Student: How can a nanobody grip a surface where hydrophobic side chains lie among charged ones? The target is ribosomal protein uL24 from Candida albicans.

Target sequence: MAKISQDVSSSRSKARKAYFTASSVERRVLLSAPLSKELRQQYNVKSLPIRQNDEVLVVRGSKKGSEGKVNSVYRLKFAIQVDKLQKEKSNGASVPINIHPSKVVITKLHLDKDRKALIQRKGGKAE

Starting nanobody: QVQLVESGGGLVQAGGSLRLSCAASGFISDDALTGWYRQAPGKQRELVAAINSNDVKGYADFVEGRFTISRGNAKNTVYLQMNSLSVEDTAVYYCATLQIGDDDEVERYWGQGTQVTVSS

The predicted pose of the binder on its target:
């Protein structure tokens, strides 16, 4: 029985535009956040892609404990910006913080017709 | 630098189960996604399942509920539980991560793969 060598365990590929090369499943997972316990019970879904005007709680990172409305979703960077969460650059200027969806939990849903349809497709209750 | 090592592949009869493991060494960022991919002879590599650091999961349509991706207690290990295997699942299975690098560049790291062979 031949022994398989493990001396080369990984290879790296670098893609500045992973959004355009990622599969739809990868994009959905990267841009989704879990729902709070209350929302999971109410809507019977575990996670959703984050939308503008959702409310989120930051559960990891330097802004852990902050809660706010999502102002922007940057799909190309897989990041969101939350209202009033800012950082200072080394030159003193204040800029919005980019937060990865993996660091937040959705605490309030912005519902529209498309969002309700998505919840229903996932087997949940839209309302 | 990230190194990924897959294990758990092998020969299994149709209807059987296998559990694949992906162990990572090196730094894995909190915003990383880990995925399982497969490539059968003569076919393109295709996503099987993905999981992020907050346990949000996604599956390709062909999985049809048969496979489950999960993360171990140590965050450096990701599993793929494959049940109800059929000969069409025969492929080399690869683990990969996708993570944000130092310049906000997206980086993808691949393992070397583990063979899964399903016999009838």
């Amino acid at each position: 029985m031949a022994k398989i060598s493990q001396d080369v365990s990984s290879s790296r590929s670098k893609a500045r535009k992973a959004y355009f090369t990622a599969s739809s499943v990868e994009r959905r997972v990267l841009l989704s956040a879990p729902l709070s316990k209350e929302l999971r019970q109410q809507y019977n879904v575990k996670s959703l892609p984050i939308r503008q005007n959702d409310e989120v709680l930051v559960v990891r990172g330097s802004k852990k404990g902050s809660e706010g409305k999502v102002n922007s979703v940057y799909r190309l960077k897989f990041a969101i910006q939350v209202d009033k969460l800012q950082k200072e650059k080394s030159n003193g200027a204040s800029v919005p913080i980019n937060i990865h969806p993996s660091k937040v939990v959705i605490t309030k849903l912005h519902l529209d017709k498309d969002r309700k349809a998505l919840i229903q497709r996932k087997g949940g209750k839209a309302e | 630098q990230v190194q990924l090592v897959e294990s758990g592949g092998g020969l299994v009869q149709a209807g059987g189960s296998l559990r694949l493991s992906c162990a990572a060494s090196g730094f894995i960022s909190d915003d990383a996604l880990t995925g399982w991919y497969r490539q059968a002879p003569g076919k393109q590599r295709e996503l099987v399942a993905a999981i992020n650091s907050n346990d949000v999961k996604g599956y390709a349509d062909f999985v049809e509920g048969r496979f489950t991706i999960s993360r171990g207690n140590a965050k450096n290990t990701v599993y793929l539980q494959m049940n109800s295997l059929s000969v069409e699942d025969t492929a080399v299975y690869y683990c990969a991560t996708l993570q944000i690098g130092d310049d906000d560049e997206v980086e993808r790291y691949w393992g070397q793969g583990t063979q899964v062979t399903v016999s009838s």

Tutor: It must cover the greasy parts without stranding the charges. Numbering each chain sequentially, binder Leu33 lies against target Glu26, Val29 and Leu30, while binder Tyr37 and Arg108 give Glu26 polar partners. All structures and outcomes here are computed, not measured, and could be mistaken.

Student: Should the binder edits asparagine 52 to leucine and valine 56 to isoleucine go forward?

Tutor: No; predicted binding weakens. Ile56 reaches more target residues, but Leu52 cannot make asparagine's hydrogen bond to the target's Val29 backbone, a possible cost.

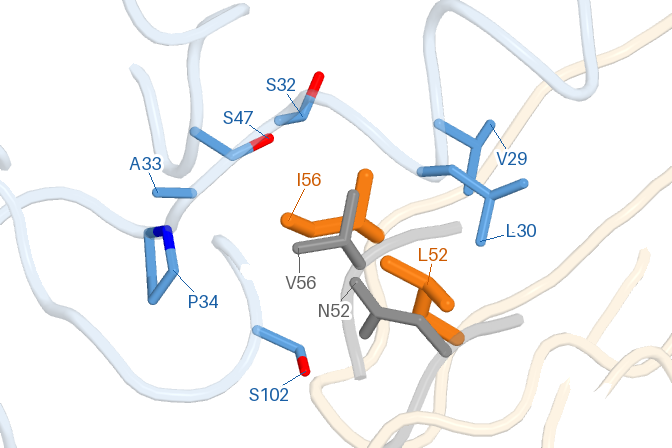
Edits to Leu52 and Ile56 near target Val29 and Ser47, with old side chains gray, new ones orange and target residues blue. Throughout, dashed lines are the polar contacts of just the one model drawn; the description keeps to bonds found in a majority of the models.

Student: True or false: leucine 33 to valine with glycine 58 to valine boosts affinity.

Tutor: False; predicted affinity falls sharply, and no reliable pose emerges. Shortening Leu33 or adding bulk beside target Val25 and Val29 could be responsible.

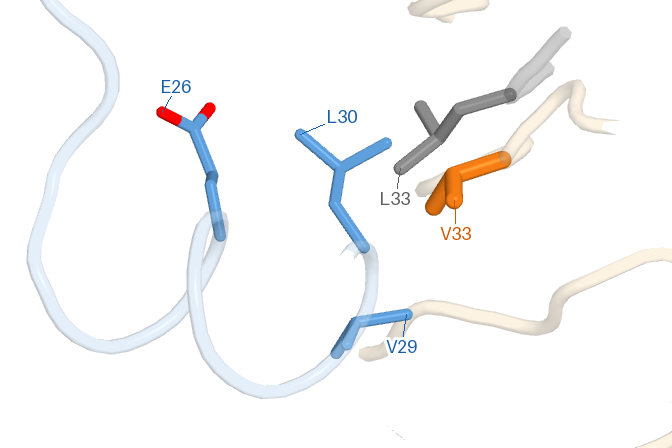
Leucine 33 to valine, with target Glu26, Val29 and Leu30.

Student: How would you classify leucine 33 to lysine with glutamate 107 to glutamine?

Tutor: Strongly detrimental in the prediction, with no dependable placement. Binder Glu107 has no steady contact to lose, so I suspect lysine's charge against target Val29 and Leu30.

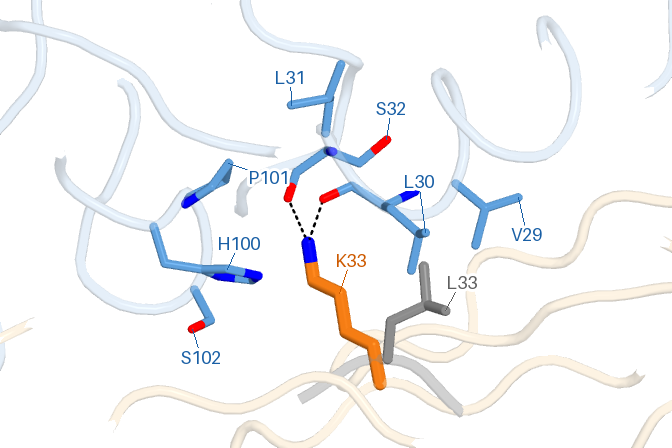
Leucine 33 to lysine near target Val29 and Leu30, old binder overlaid on the new pose.

Student: Should leucine 33 to isoleucine and serine 53 to leucine be kept?

Tutor: No; they are expected to undermine binding. Ile33 keeps leucine's partners, but Leu53 forfeits serine's hydrogen bond to target Ser102, and the pose moves.

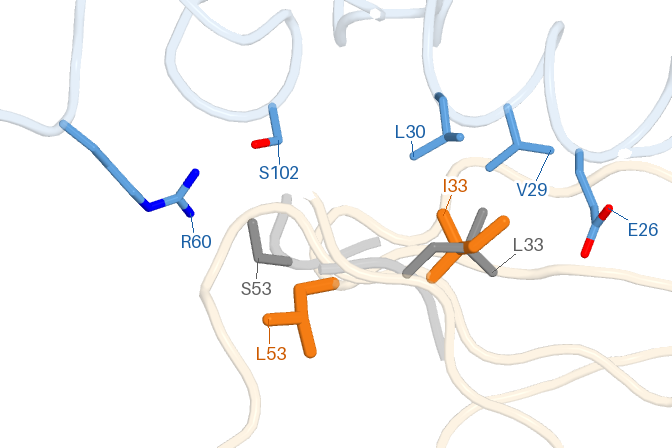
Edits to Ile33 and Leu53, with target Val29, Leu30 and Ser102.

Student: Would lysine 57 to proline with arginine 108 to tyrosine raise affinity?

Tutor: No; computed affinity drops steeply, leaving the pose uncertain. Tyrosine cannot replace arginine's salt bridge to target Glu26, and proline may also distort CDR2.

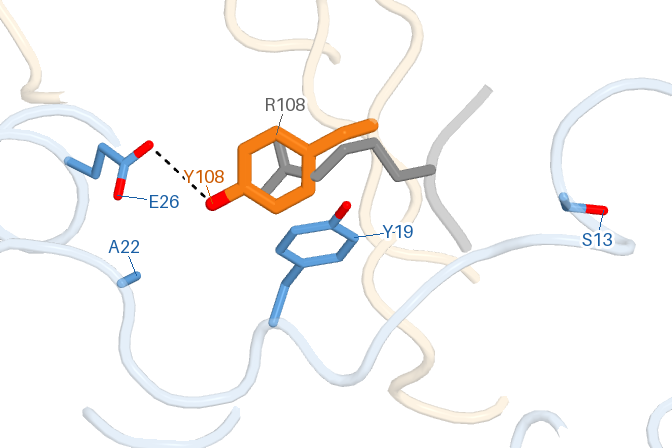
Arginine 108 to tyrosine, with target Tyr19, Ala22 and Glu26.

Student: Is leucine 33 to alanine with glutamate 105 to glycine enhancing, neutral or detrimental?

Tutor: Slightly detrimental, as modelled. Ala33 only grazes target Leu30, and Gly105 brushes target Ala15. Binder Ala50 settles onto target Val29, perhaps offsetting some lost packing.

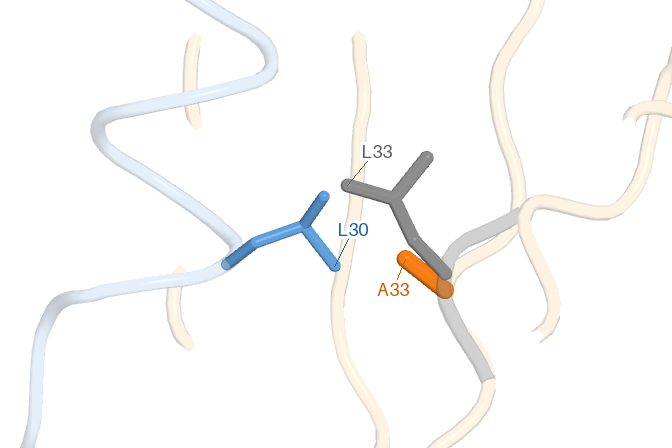
Leucine 33 to alanine beside target Leu30, old binder overlaid on the new pose.

Student: Should valine 106 to glutamine and tyrosine 109 to glutamine enter affinity maturation?

Tutor: Yes; predicted binding improves. Where valine touches target Ala18, Gln106 meets Tyr19 and Phe20 and hydrogen-bonds to the Phe20 backbone. Binder Asp104 gains a salt bridge to target Lys77. Position 109 has no steady contact either way, though it may contribute. This mutant becomes the template for further edits.

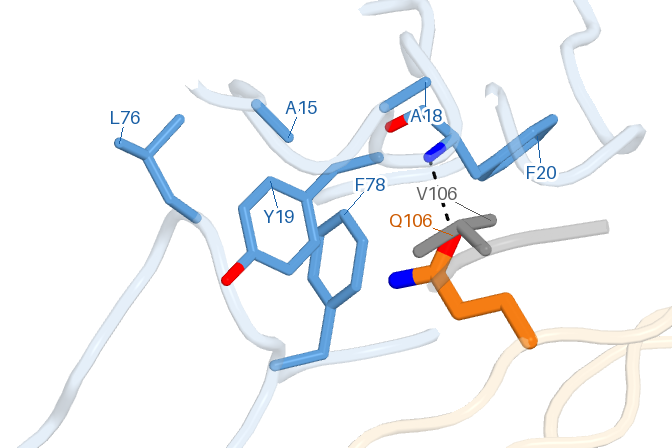
Valine 106 to glutamine, with target Ala18, Tyr19 and Phe20.

Student: True or false: aspartate 30 to tyrosine, leucine 98 to phenylalanine and glutamine 106 to methionine boost affinity.

Tutor: False; modelled affinity goes down. Phe98 keeps the same neighbours, but Tyr30 loses the salt bridge to target Arg60, and Met106 the bond to target Phe20. New packing apparently fails to compensate.

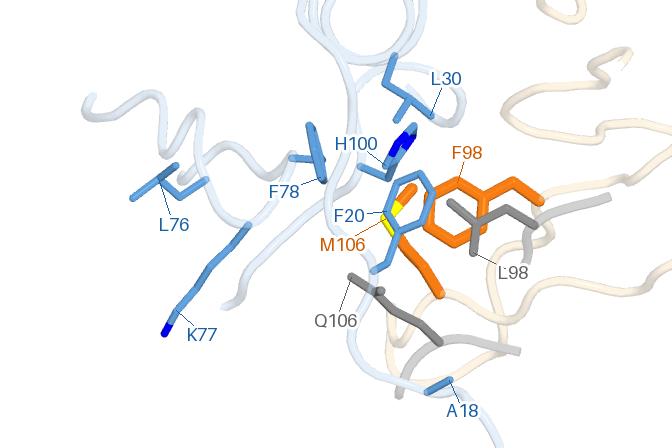
Edits to Met106 and Phe98, with target Phe20, Leu30 and Phe78.

Student: Classify alanine 50 to leucine with valine 56 to tyrosine.

Tutor: Strongly detrimental to predicted binding, with no trustworthy pose. Both enlarge side chains beside target Val29, so crowding is plausible.

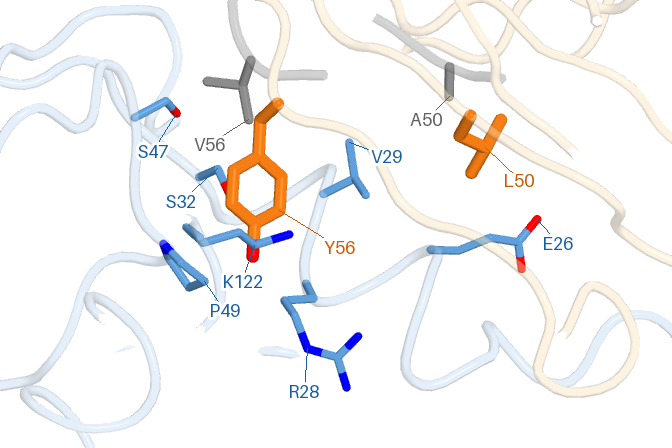
Edits to Leu50 and Tyr56, with target Val29, Ser32 and Ser47.

Student: Should alanine 32 to serine and glutamine 106 to arginine go forward?

Tutor: Probably not; predicted binding seems weaker. Ser32 loses alanine's contact with target His100. Arg106 lies against target Lys77, whose salt bridge to binder Asp104 disappears, perhaps disturbed by the added positive charge.

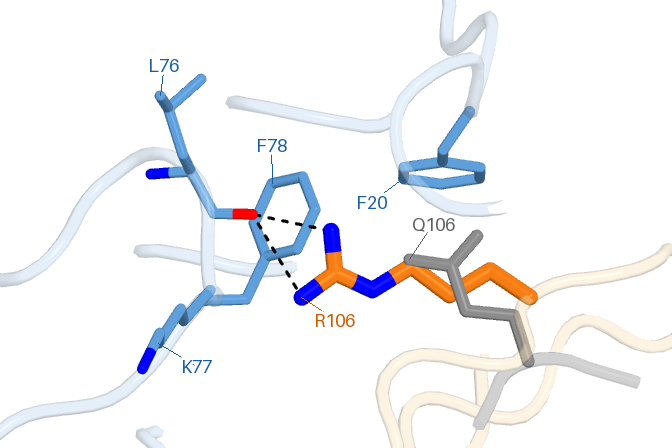
Glutamine 106 to arginine near target Lys77 and Phe78, old binder overlaid on the new pose.

Student: Is it true that serine 53 to proline with glutamine 106 to tyrosine raises affinity?

Tutor: No; computed affinity falls greatly. Position 53 stays peripheral. Tyr106 trades the bond to target Phe20 for packing that includes Leu30 and Phe78, while binder Leu98 leaves Phe20 and Leu30, possibly displaced by the ring.

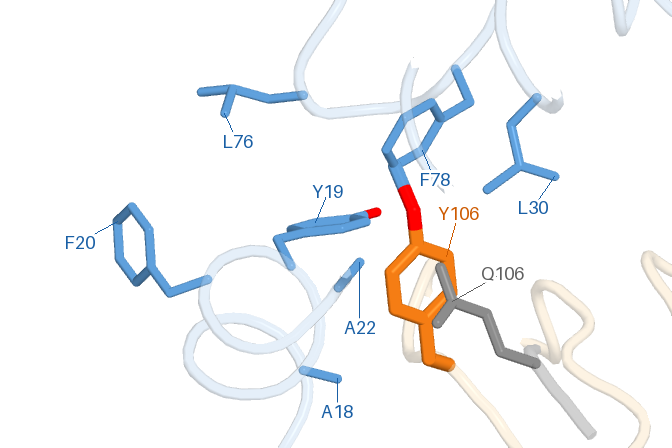
Glutamine 106 to tyrosine, with target Ala18, Tyr19, Leu30 and Phe78.

Student: How do aspartate 30 to glutamate, serine 53 to tyrosine and isoleucine 100 to valine rate?

Tutor: Neutral, by prediction. Glu30 preserves the salt bridge to target Arg60, Tyr53 leans on that arginine, and Val100 swaps target Phe78 for Tyr19. Lost contacts at binder Asn52 and Leu98 may cancel any gain.

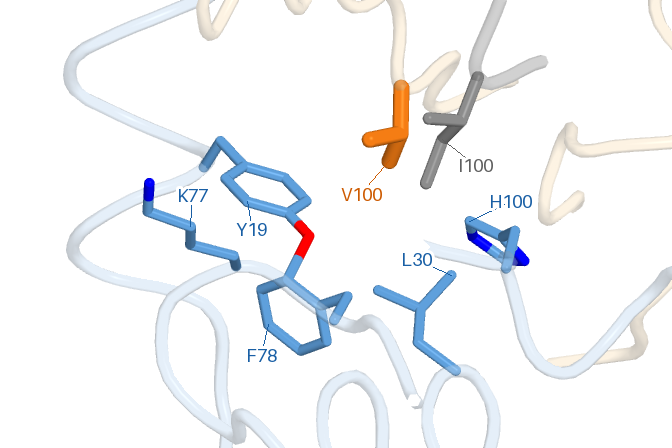
Isoleucine 100 to valine, with target Tyr19, Phe78 and His100.

Student: Should leucine 98 to tyrosine and aspartate 103 to tyrosine be adopted?

Tutor: No; expected binding declines. Tyr98 leaves target Phe20 and Leu30 for Tyr19, and Tyr103 gives up a salt bridge to target Lys87. Either loss could matter.

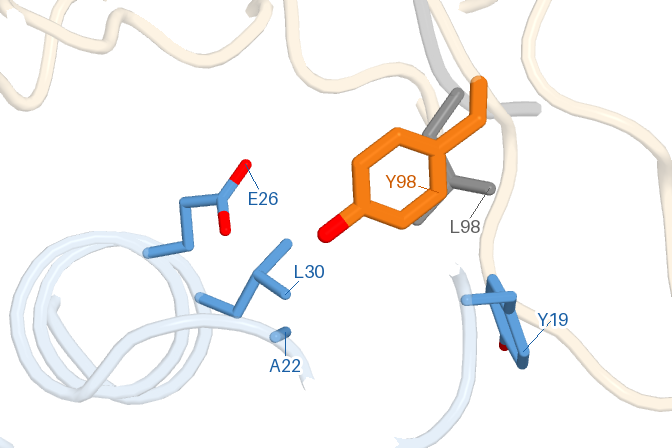
Leucine 98 to tyrosine near target Tyr19 and Leu30, old binder overlaid on the new pose.

Student: True or false: valine 56 to isoleucine with isoleucine 100 to valine boosts affinity.

Tutor: True; predicted affinity rises, making this the template. Ile56 exchanges target Val29 for Ala33, retaining Ser32 and Ser47, so its extra carbon may suit those strands. Val100 keeps target Phe78 but releases His100. Both edits appear in earlier mutants that bring no gain, so context seems to matter.

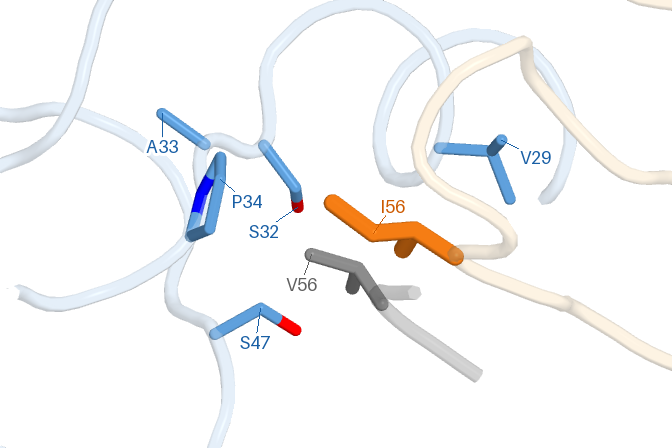
Valine 56 to isoleucine, with target Ser32, Ala33 and Ser47.

Student: Classify serine 53 to tyrosine, aspartate 104 to glycine and glutamine 106 to leucine.

Tutor: Enhancing, as modelled, and this mutant becomes the template. Tyr53 rests on target Arg60, which serine hardly reaches. Leu106 covers target Ala18 and Phe78, giving up glutamine's bond, by now to the Leu76 backbone. Gly104 loses the salt bridge to target Lys77. Better packing may outweigh those losses, but no edit is isolated.

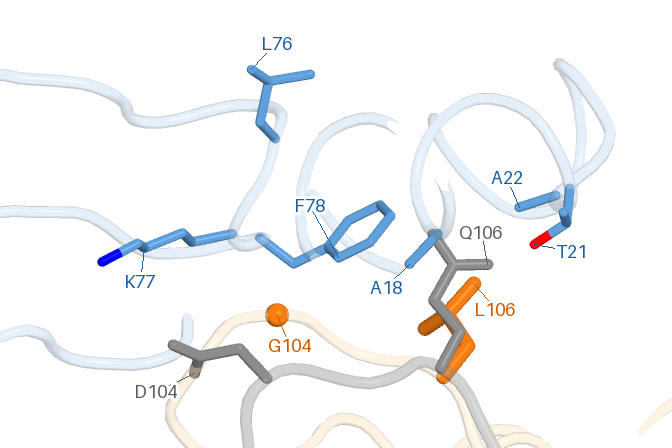
Edits to Leu106 and Gly104 near target Ala18, Lys77 and Phe78, old binder overlaid on the new pose.

Student: Should aspartate 30 to tryptophan and isoleucine 56 to tyrosine go in?

Tutor: No; predicted binding is far weaker. Trp30 still touches target Arg60 but loses the salt bridges to it and Lys103. Tyr56 spreads across more of the target, including Arg28 and Pro49, so broader contact alone guarantees nothing.

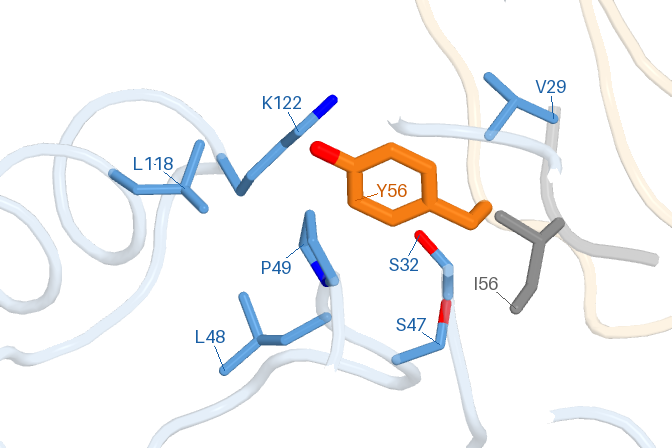
Isoleucine 56 to tyrosine, with target Val29, Ser47 and Pro49.

Student: Would tyrosine 53 to phenylalanine, valine 100 to isoleucine and leucine 106 to glutamine boost affinity?

Tutor: No; computed affinity stays about level, and the template stands. Phe53 still meets target Arg60, suggesting the hydroxyl is dispensable. Ile100 retains target Leu30 and Phe78, while Gln106 moves to target Thr21 and Ala22, bonding to the latter's backbone.

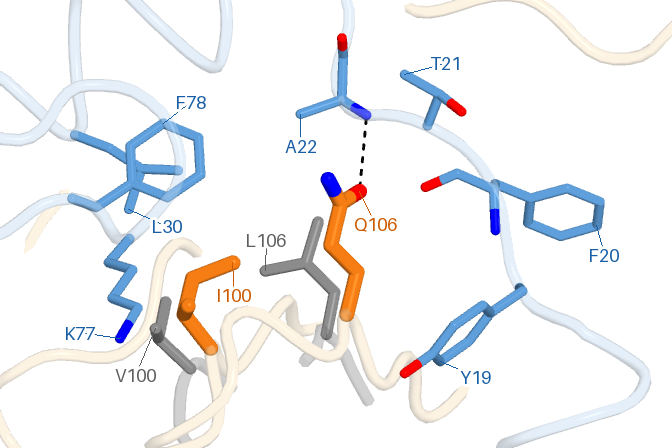
Edits to Gln106 and Ile100 near target Ala22, Leu30 and Phe78, old binder overlaid on the new pose.

Student: Which design comes out best?

Tutor: The one carrying Tyr53, Ile56, Val100, Gly104, Leu106 and Gln109. It is predicted to bind far better than the start, with a confidently modelled interface.

Its sequence: QVQLVESGGGLVQAGGSLRLSCAASGFISDDALTGWYRQAPGKQRELVAAINYNDIKGYADFVEGRFTISRGNAKNTVYLQMNSLSVEDTAVYYCATLQVGDDGELERQWGQGTQVTVSS

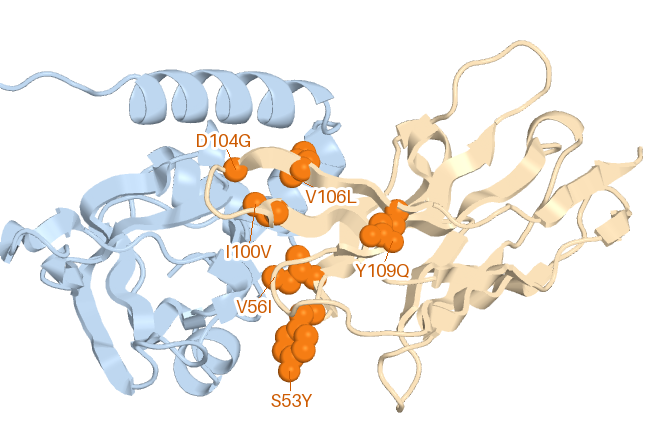
The whole complex, target pale blue and binder pale orange, with side chains changed from the start as orange spheres.

Student: What does this target want from a binder?

Tutor: The predictions favor a moderately sized hydrophobic core with charged partners around it. Binder Leu33 covers target Val29 and Leu30, binder Ile56 fits target Ser32, Ala33 and Ser47, and binder Val100 and Leu106 meet target Phe78, although isoleucine and glutamine, respectively, also seem acceptable. Target Glu26 pairs with binder Tyr37 and Arg108, while target Arg60 suits an acid at binder position 30 and an aromatic ring at 53.

Since edits come in groups, the cautions are inferences: avoid replacing binder Leu33 or Arg108, putting aromatics at 30, 56 or 98, or introducing proline into CDR2.